# Fitting a minibinder to a DUF5063 surface

How can a small protein cover exposed aromatic rings while also satisfying the charged and polar groups between them? That is the problem posed by this site on a DUF5063 domain-containing protein from Chitinophagaceae, where tryptophans, tyrosines and histidines lie among carboxylates.

Target sequence: MSKIIATNEFTSFIDAARKYCSFVETYEAETPRTFILLSQNHLLSLYNLGNCMILMEEKSDKKFDVKLDELEFQKSLHFIADRLWDYRYYWYVFDPTAKKKDTDIVYGDLYEDLGAIYKYLKQSLLLYGLKSSDAKQNAVWDFKWNFDTHWSGHCANAICAIHYFLQKGR

Starting 77-residue minibinder: RRRRASELNVDFSRADQRRFARLKEAYRSGDPGAIDGLVEFLDSVRARDPSAAEHYLEFLRRTFPDFDERLEAYYRR

Backbone model:
Amino acid sequence: MSKIIATNEFTSFIDAARKYCSFVETYEAETPRTFILLSQNHLLSLYNLGNCMILMEEKSDKKFDVKLDELEFQKSLHFIADRLWDYRYYWYVFDPTAKKKDTDIVYGDLYEDLGAIYKYLKQSLLLYGLKSSDAKQNAVWDFKWNFDTHWSGHCANAICAIHYFLQKGR
Amino acid sequence: RRRRASELNVDFSRADQRRFARLKEAYRSGDPGAIDGLVEFLDSVRARDPSAAEHYLEFLRRTFPDFDERLEAYYRR
């Protein structure tokens, strides 16, 4: 299997990640309905491309002091909340593949979903933006790891919730 | 009625995530010492950030159907 194929899929994911983070930071929605529709389009792209990535072998233990600016992060979270209005809370089943006795109805929040995805992607994009090849290798690992471990569930839940929010508007 | 813990304010250190990834693979591969390593990891993380530790524990339970049984066996030793 060629590393070029993995690199192409990674490059496509990074492009989608940049677009999502820019959307969260700058998009001026005319309505909350438009915001969730466009959010869903971004999430669909991210989910598909996230599945196409392969977890790369760990290459560097070097540390890099890269952190989200807290003020800018909170500003971005505020933008999400302001644009969502009432499209926030929903019910979902977790885990829908477990035995009935091991499943539960859980309270979801699009604000949490969109915000968590933004946090993980922005952190990894800042790391990837450094000139060090070690930093870029670590960011590549982080992109797939964070998708698999932290936010793919948020993404799937949000896509589903937005579907039903949009259906009610017809 | 239940709400999952927010991840917005949880900071997962890269060193912890790398150590967890290795321990997870050791557990998946059947390494007999893997459960000991995972318990030590969870205790270490819990001492620093209980919310992060709950995330890793939930992940193990979600990923490995036998994990609770193995954890129970560990504490009976």
């Amino acid at each position: 299997m060629s590393k070029i194929i993995a690199t192409n899929e990674f490059t496509s994911f990074i492009d989608a990640a940049r677009k999502y983070c820019s959307f969260v930071e700058t998009y001026e929605a005319e309505t909350p309905r438009t915001f969730i529709l466009l959010s869903q389009n971004h999430l669909l792209s991210l989910y598909n491309l996230g599945n196409c990535m392969i977890l790369m072998e760990e290459k560097s233990d070097k540390k890099f002091d890269v952190k989200l600016d807290e003020l800018e992060f909170q500003k971005s979270l505020h933008f999400i909340a302001d644009r969502l209005w009432d499209y926030r809370y929903y019910w979902y089943v977790f885990d829908p593949t477990a035995k009935k006795k091991d499943t539960d109805i859980v309270y979801g929040d699009l604000y949490e979903d969109l915000g968590a995805i933004y946090k993980y992607l922005k952190q990894s994009l800042l790391l990837y933006g450094l000139k060090s090849s070690d930093a870029k290798q670590n960011a590549v690992w982080d992109f797939k790891w964070n998708f698999d471990t932290h936010w793919s569930g948020h993404c799937a839940n949000a896509i589903c919730a937005i579907h039903y929010f949009l259906q009610k508007g017809r | 009625r239940r709400r999952r813990a927010s991840e917005l304010n949880v900071d997962f250190s890269r060193a912890d995530q790398r150590r967890f990834a290795r321990l997870k693979e050791a557990y998946r591969s059947g390494d007999p010492g893997a459960i000991d390593g995972l318990v030590e990891f969870l205790d270490s993380v819990r001492a620093r950030d209980p919310s992060a530790a709950e995330h890793y524990l939930e992940f193990l339970r979600r990923t490995f159907p036998d994990f609770d049984e193995r954890l129970e066996a560990y504490y009976r030793r």

All structures and binding effects here are computed, and none of the binders has been made or tested. Substitutions are always in the binder, and each candidate is built on the current lead, initially the starting design.

## Candidate 1

What does p.Ser6Asn/p.Gln17Glu/p.Arg62Leu do?

Predicted affinity rises sharply, and this becomes the current lead. Glu17, in the binder's first helix, keeps glutamine's hydrogen bonds to target Trp145 and His150 and extends its packing to Trp141 and His150. A carboxylate plausibly suits these ring NH donors. Loop residue Asn6 packs against target Glu112, where serine made a hydrogen bond, while Leu62 in the third helix adds target Asp95 to the existing Phe94 contact. Binder Glu7 also packs more extensively. No single substitution can take the credit.

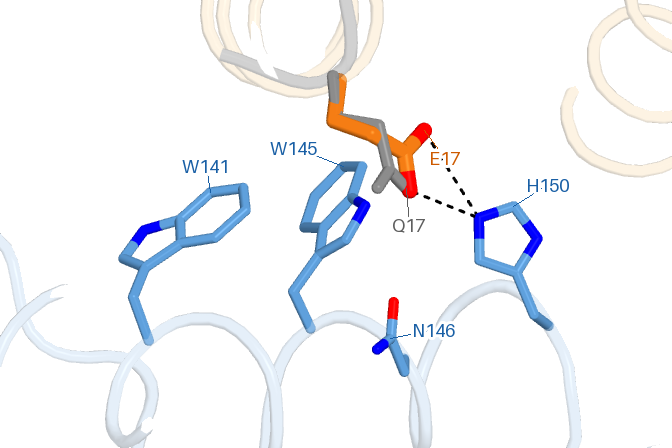
The p.Gln17Glu substitution beside target Trp141, Trp145 and His150, with the old side chain gray, the new one orange and target residues blue. Each close-up shows one of several predicted models, with close polar atoms joined by dashes; the text goes by what most predictions agree on, which may be fewer bonds.

## Candidate 2

How does p.Arg4Ser/p.Arg18Glu/p.Lys24Glu compare?

The predicted effect is strongly negative, and no reliable pose emerges. In the lead, Arg4 rests on target Phe94 and Lys24 on Trp145, while Arg18 forms a salt bridge with Asp61 and hydrogen bonds to Ser60 and Asn138. Removing positive charge and adding carboxylates near an acidic surface may cause repulsion.

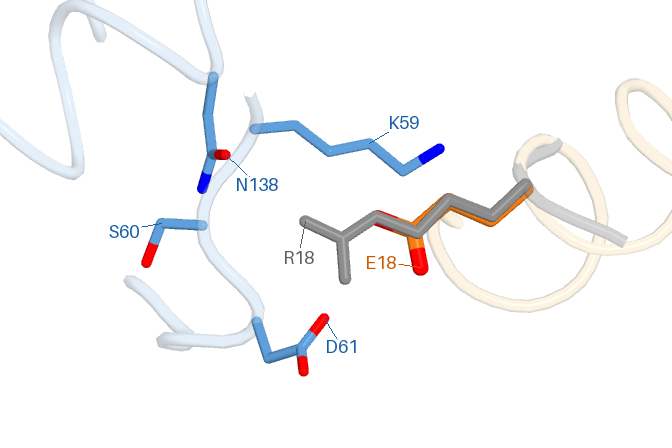
The p.Arg18Glu substitution, overlaid on the earlier pose, near target Ser60, Asp61 and Asn138.

## Candidate 3

What follows from p.Arg18Lys/p.Asp36Glu/p.Phe59Trp?

This candidate is inferior by the score. Lys18 gives up arginine's salt bridge and hydrogen bonds and lies against target Glu58. Trp59 meets target Thr149, as phenylalanine did, and position 36 in the second helix stays off the interface. Binder Arg4 and Glu7 also lose some packing, so the cause is unresolved.

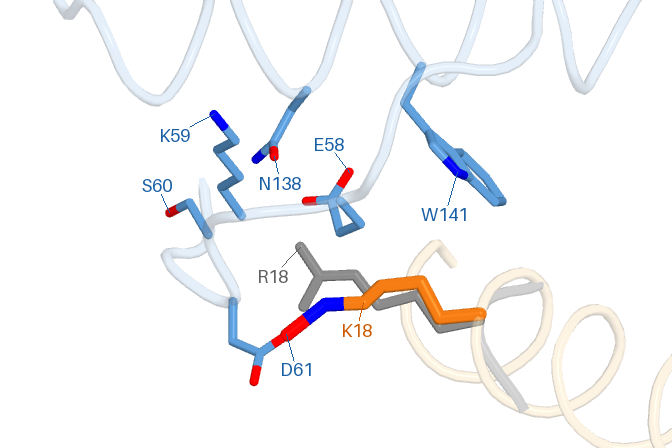
The p.Arg18Lys substitution with target Glu58, Ser60, Asp61 and Asn138.

## Candidate 4

How does the binder respond to p.Arg2Lys/p.Arg4His/p.Ala5Trp?

The predicted effect is neutral, so the lead stays. In the N-terminal loop, Lys2 loses the backbone hydrogen bond to target Tyr107, and His4 leaves Phe94 to graze Tyr107. Trp5, like alanine, only brushes target Glu112. Binder Arg14 gains hydrogen bonds to target Asn138, perhaps compensating, or this stretch may simply be forgiving.

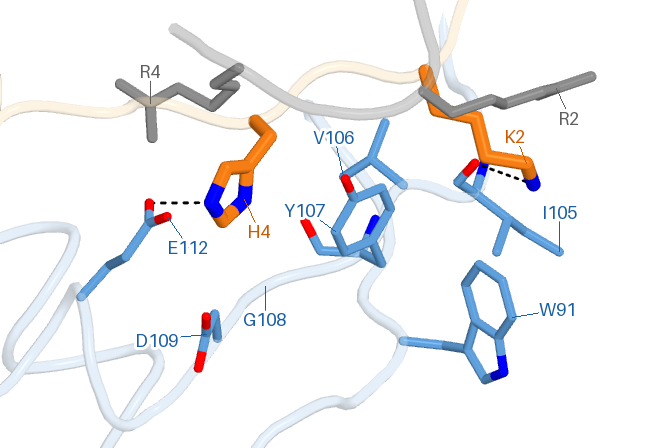
The p.Arg4His and p.Arg2Lys substitutions near target Ile105, Val106 and Tyr107.

## Candidate 5

What happens with p.Arg2Asp/p.Arg14Asn/p.Phe20Met?

Predicted affinity falls steeply, with no dependable placement of the binder. Arg14, in the first helix, had packed on target Asn138 and paired with Asp142, a salt bridge that short, neutral asparagine cannot make. Met20 removes an aromatic partner of target Trp145, and Asp2 reverses a charge beside Tyr107. Any of these could contribute.

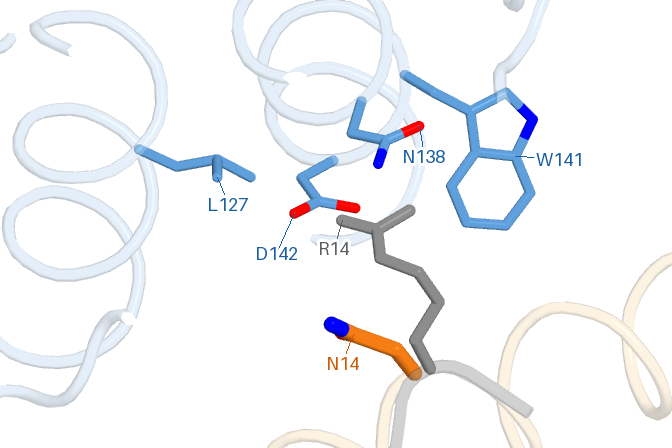
The p.Arg14Asn substitution, overlaid on the earlier pose, near target Asn138 and Asp142.

## Candidate 6

Where does p.Glu7Gln/p.Val10Gln/p.Arg14His leave the design?

It is far inferior by the score, and its pose is uncertain. The lead's Glu7 hydrogen-bonds to target Tyr120 and His154, and the backbones of Glu7 and Val10 both bond to target Lys119. Glutamines could keep those backbone bonds in principle, but may alter the loop's shape. His14, short and mostly neutral, is probably a poor partner for target Asp142.

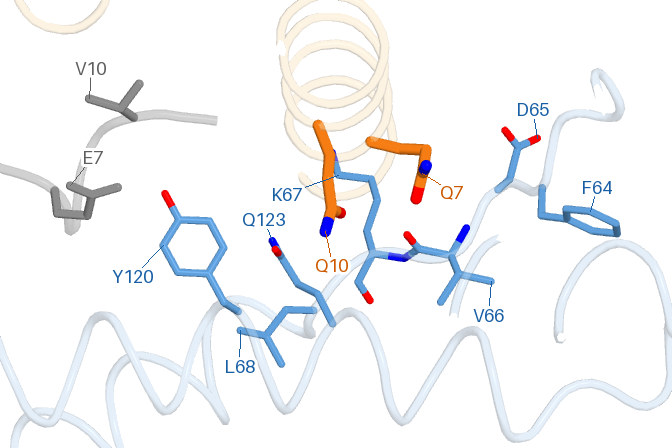
The p.Glu7Gln and p.Val10Gln substitutions, overlaid on the earlier pose, near target Val66, Lys67, Tyr120 and Gln123.

## Candidate 7

What is the result of p.Arg2Tyr/p.Glu7Gly/p.Arg22Asn?

A large fall in predicted affinity follows, and the complex cannot be modelled with confidence. Gly7 removes the side chain that engaged target Ala116, Tyr120 and His154, and probably loosens the loop. Tyr2 removes a positive charge near target Tyr107. Arg22 had no lasting target contact, although changing it could affect the first helix.

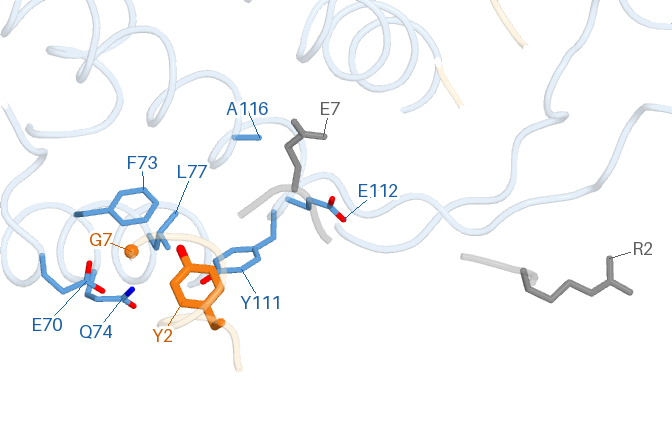
The p.Glu7Gly and p.Arg2Tyr substitutions, overlaid on the earlier pose, near target Leu77, Tyr111, Glu112 and Ala116.

## Candidate 8

How does p.Val10Ala/p.Glu17Met/p.Phe59Tyr fare?

Here the predicted effect is heavily negative, leaving no trustworthy pose. Met17 could pack on rings but is a poor replacement for glutamate's hydrogen bonds to target Trp145 and His150. Ala10 trims the residue whose backbone holds target Lys119, and Tyr59 adds a hydroxyl near Thr149. The lost hydrogen bonds are one plausible cause.

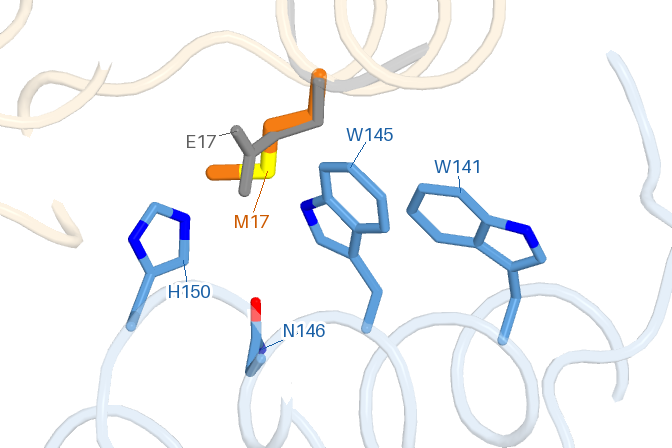
The p.Glu17Met substitution, overlaid on the earlier pose, among target Trp141, Trp145 and His150.

## Candidate 9

What comes of p.Arg3Glu/p.Arg18Lys/p.Ala47Gly?

Predicted affinity falls a long way, and the binder shifts. Arg3 had packed on target Tyr107 and formed salt bridges with Asp109 and Glu112. Glu3 makes no lasting contact, as charge repulsion would suggest. Lys18 now lies by target Phe94 and pairs with Asp104. Position 47 stays off the interface, though glycine may weaken the second helix.

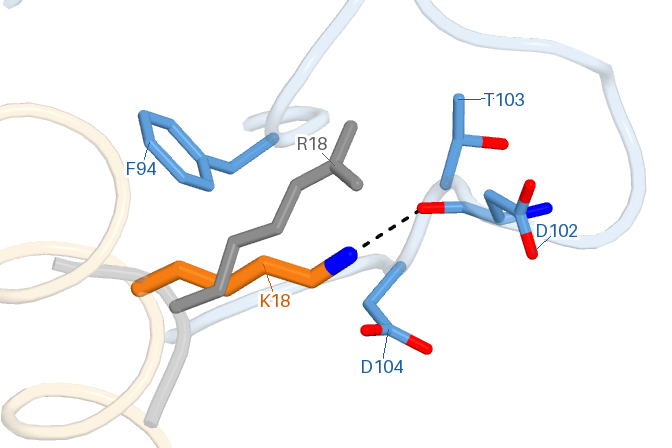
The p.Arg18Lys substitution near target Phe94, Asp102 and Asp104, with the old binder overlaid on the new pose.

## Candidate 10

What does p.Arg3Lys/p.Arg14Leu/p.Ala21Leu bring?

By the score it is much inferior, and it adopts a different pose. Lys3 keeps its charge but loses arginine's contacts. Leu14 leaves target Asn138 and Asp142 for Phe94, while Leu21 leaves Trp141 and Trp145 for Phe94 and Val106. Leucine cannot form a salt bridge, and it may be too bulky where Ala21 fitted against the tryptophans.

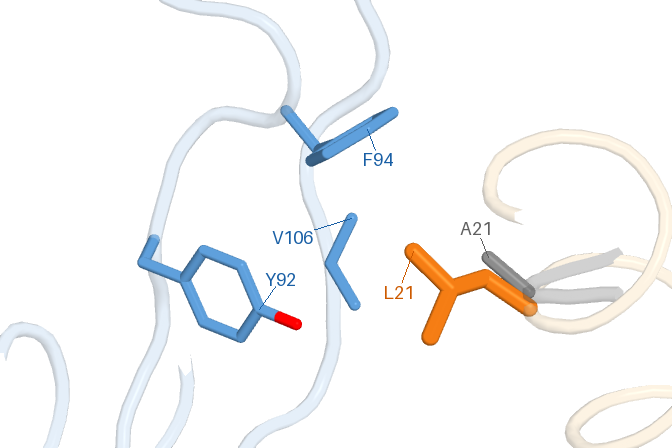
The p.Ala21Leu substitution near target Tyr92, Phe94 and Val106, with the old binder overlaid on the new pose.

## Candidate 11

How does p.Phe12Tyr/p.Arg18Lys/p.Ser51Ala compare?

The predicted effect is positive, and all three substitutions pass into a new lead. Loop residue Tyr12 keeps phenylalanine's packing on target Tyr120 and His150. Lys18 trades arginine's polar bonds for packing on target Glu58 and Trp141. Ala51 has no steady target contact but may stabilize the third helix. Binder Arg1 and Arg2 gain salt bridges to target Asp104 and Glu112, respectively. Lys18 also appeared in two inferior candidates, so its own contribution is unclear.

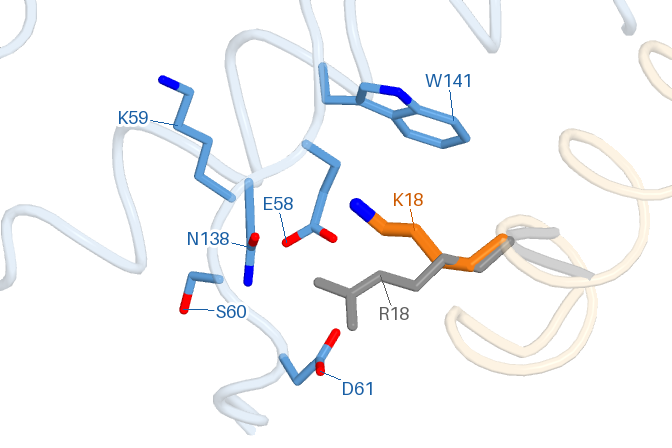
The p.Arg18Lys substitution with target Glu58, Asp61, Asn138 and Trp141.

## Candidate 12

What happens with p.Arg2Asn/p.Val10Arg/p.Lys18Ile?

Predicted affinity falls markedly, and no convincing pose is found. Asn2 cannot keep the salt bridge to target Glu112, and Ile18 puts a branched hydrocarbon where lysine met Glu58. Arg10 brings bulk and charge to a residue that bonds to target Lys119 through its backbone, possibly distorting the loop.

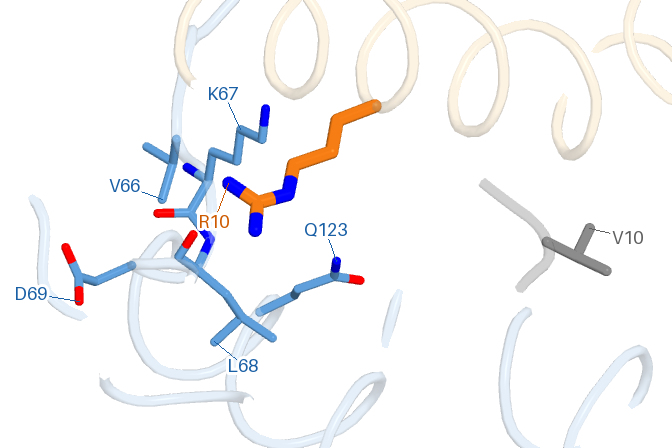
The p.Val10Arg substitution, overlaid on the earlier pose, near target Val66, Lys67, Leu68 and Gln123.

## Candidate 13

What is the effect of p.Asn6Ser/p.Tyr12Phe/p.Leu62Gln?

The candidate is inferior to the current lead by the score. Ser6 regains its hydrogen bond to target Glu112, and Phe12 still packs on Tyr120 and His150. Gln62 keeps target Phe94 but loses Asp95, while binder Arg1 loses its bonds to Asp104 and Tyr107. Restoring one hydrogen bond evidently does not ensure a gain.

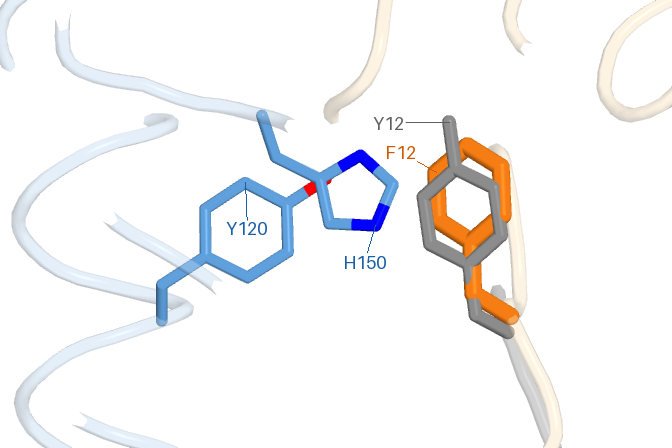
The p.Tyr12Phe substitution beside target Tyr120 and His150.

## Candidate 14

How does p.Arg2Gly/p.Arg14Ser/p.Lys18Asn fare?

The predicted effect is severely negative, with the binding mode left uncertain. Long cationic side chains at positions 2, 14 and 18 had reached target Glu112, Asp142 and Glu58, respectively. Their short, neutral replacements probably sacrifice both packing and electrostatic attraction.

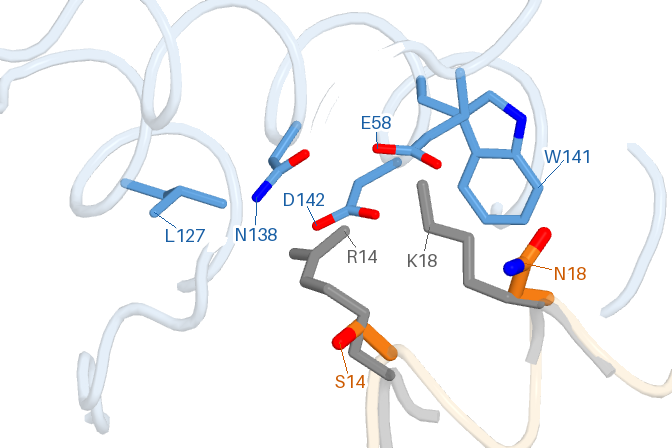
The p.Lys18Asn and p.Arg14Ser substitutions, overlaid on the earlier pose, near target Glu58, Trp141 and Asp142.

## Candidate 15

What follows from p.Val10Ile/p.Glu17Arg/p.Phe20Trp?

Predicted affinity falls greatly, and the binder has no well-defined position. Arg17 puts a large hydrogen-bond donor where glutamate bonded to target Trp145 and His150, and Trp20 may crowd Trp145. Ile10 is a modest enlargement at the Lys119 contact, but its effect cannot be separated from the others.

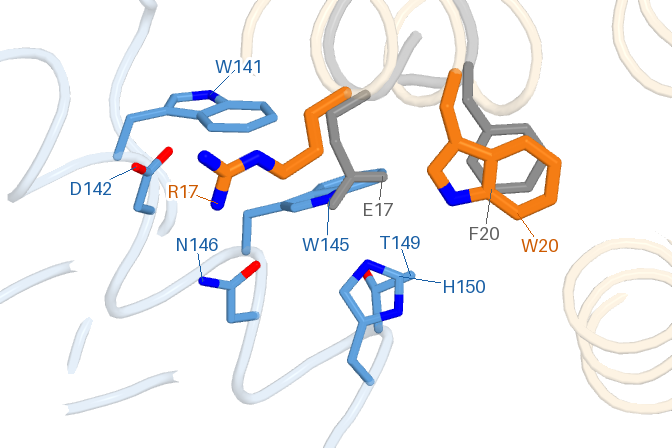
The p.Glu17Arg and p.Phe20Trp substitutions, overlaid on the earlier pose, near target Trp141, Trp145, Thr149 and His150.

## Candidate 16

Where does p.Arg14Gln/p.Glu17Gln/p.Lys24Arg leave the design?

It proves far inferior by the score. Gln14 reduces the salt bridge with target Asp142 to a hydrogen bond. Gln17 bonds to target Trp145, Asn146 and His150 but loses glutamate's ring packing. Arg24 packs on Trp145 as lysine did, and binder Arg1 loses its Asp104 salt bridge. Hydrogen bonds alone seem insufficient to replace charge and close packing.

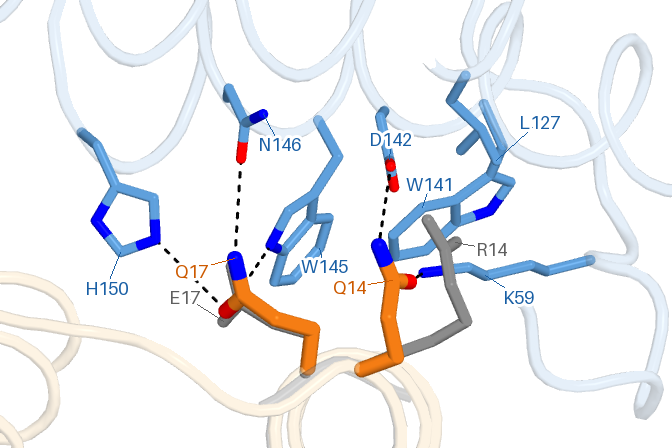
The p.Glu17Gln and p.Arg14Gln substitutions with target Trp141, Asp142, Trp145, Asn146 and His150.

## Candidate 17

What does p.Asn6Asp/p.Leu8Asn/p.Arg14His do?

The predicted effect is strongly negative, and no reliable complex is obtained. Loop residue Leu8 had nestled among target Leu77, Tyr111, Glu112, Gly115 and Ala116, a largely nonpolar patch likely to suit asparagine poorly. Asp6 puts negative charge beside target Glu112, and His14 probably forfeits the Asp142 salt bridge.

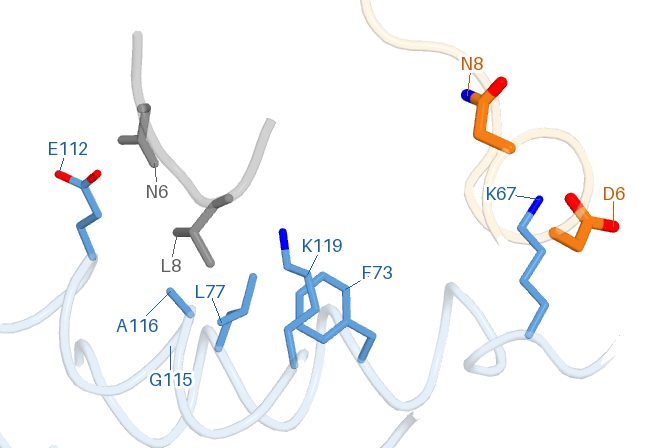
The p.Leu8Asn and p.Asn6Asp substitutions, overlaid on the earlier pose, near target Leu77, Glu112, Gly115 and Ala116.

## What this target asks of a binder

Candidate 11 is the best overall, far superior to the start by the score and with a confidently predicted interface. It carries p.Ser6Asn/p.Phe12Tyr/p.Gln17Glu/p.Arg18Lys/p.Ser51Ala/p.Arg62Leu.

Final sequence: RRRRANELNVDYSRADEKRFARLKEAYRSGDPGAIDGLVEFLDSVRARDPAAAEHYLEFLRLTFPDFDERLEAYYRR

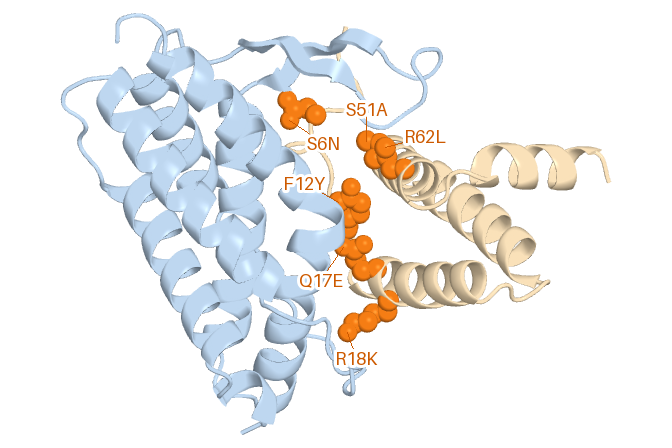
The final complex, with the target pale blue, the binder pale orange and side chains that differ from the start shown as orange spheres.

Because substitutions came in groups, preferences at individual positions remain inferences. In the binder's loop, the predictions favor arginines at positions 1 to 3 along the target's strands and nearby carboxylates, Glu7 at target Tyr120 and His154, and Leu8 in the nonpolar patch. They also favor an aromatic ring at position 12, and Val10, although its backbone contact does not explain that preference.

In the first helix, they favor Arg14 opposite target Asp142, Glu17 at Trp145 and His150, and a positive side chain at position 18. Binder Phe20, small Ala21 and Lys24 cover target Trp145. In the third helix, Phe59 and Leu62 supply packing on target Thr149 and Phe94, respectively.

The predictions argue against acidic residues facing the target's carboxylates, a polar side chain at position 8 and extra bulk against the tryptophans. Every candidate that replaced Val10 or Arg14, or removed Glu7 or Glu17, had much lower predicted affinity.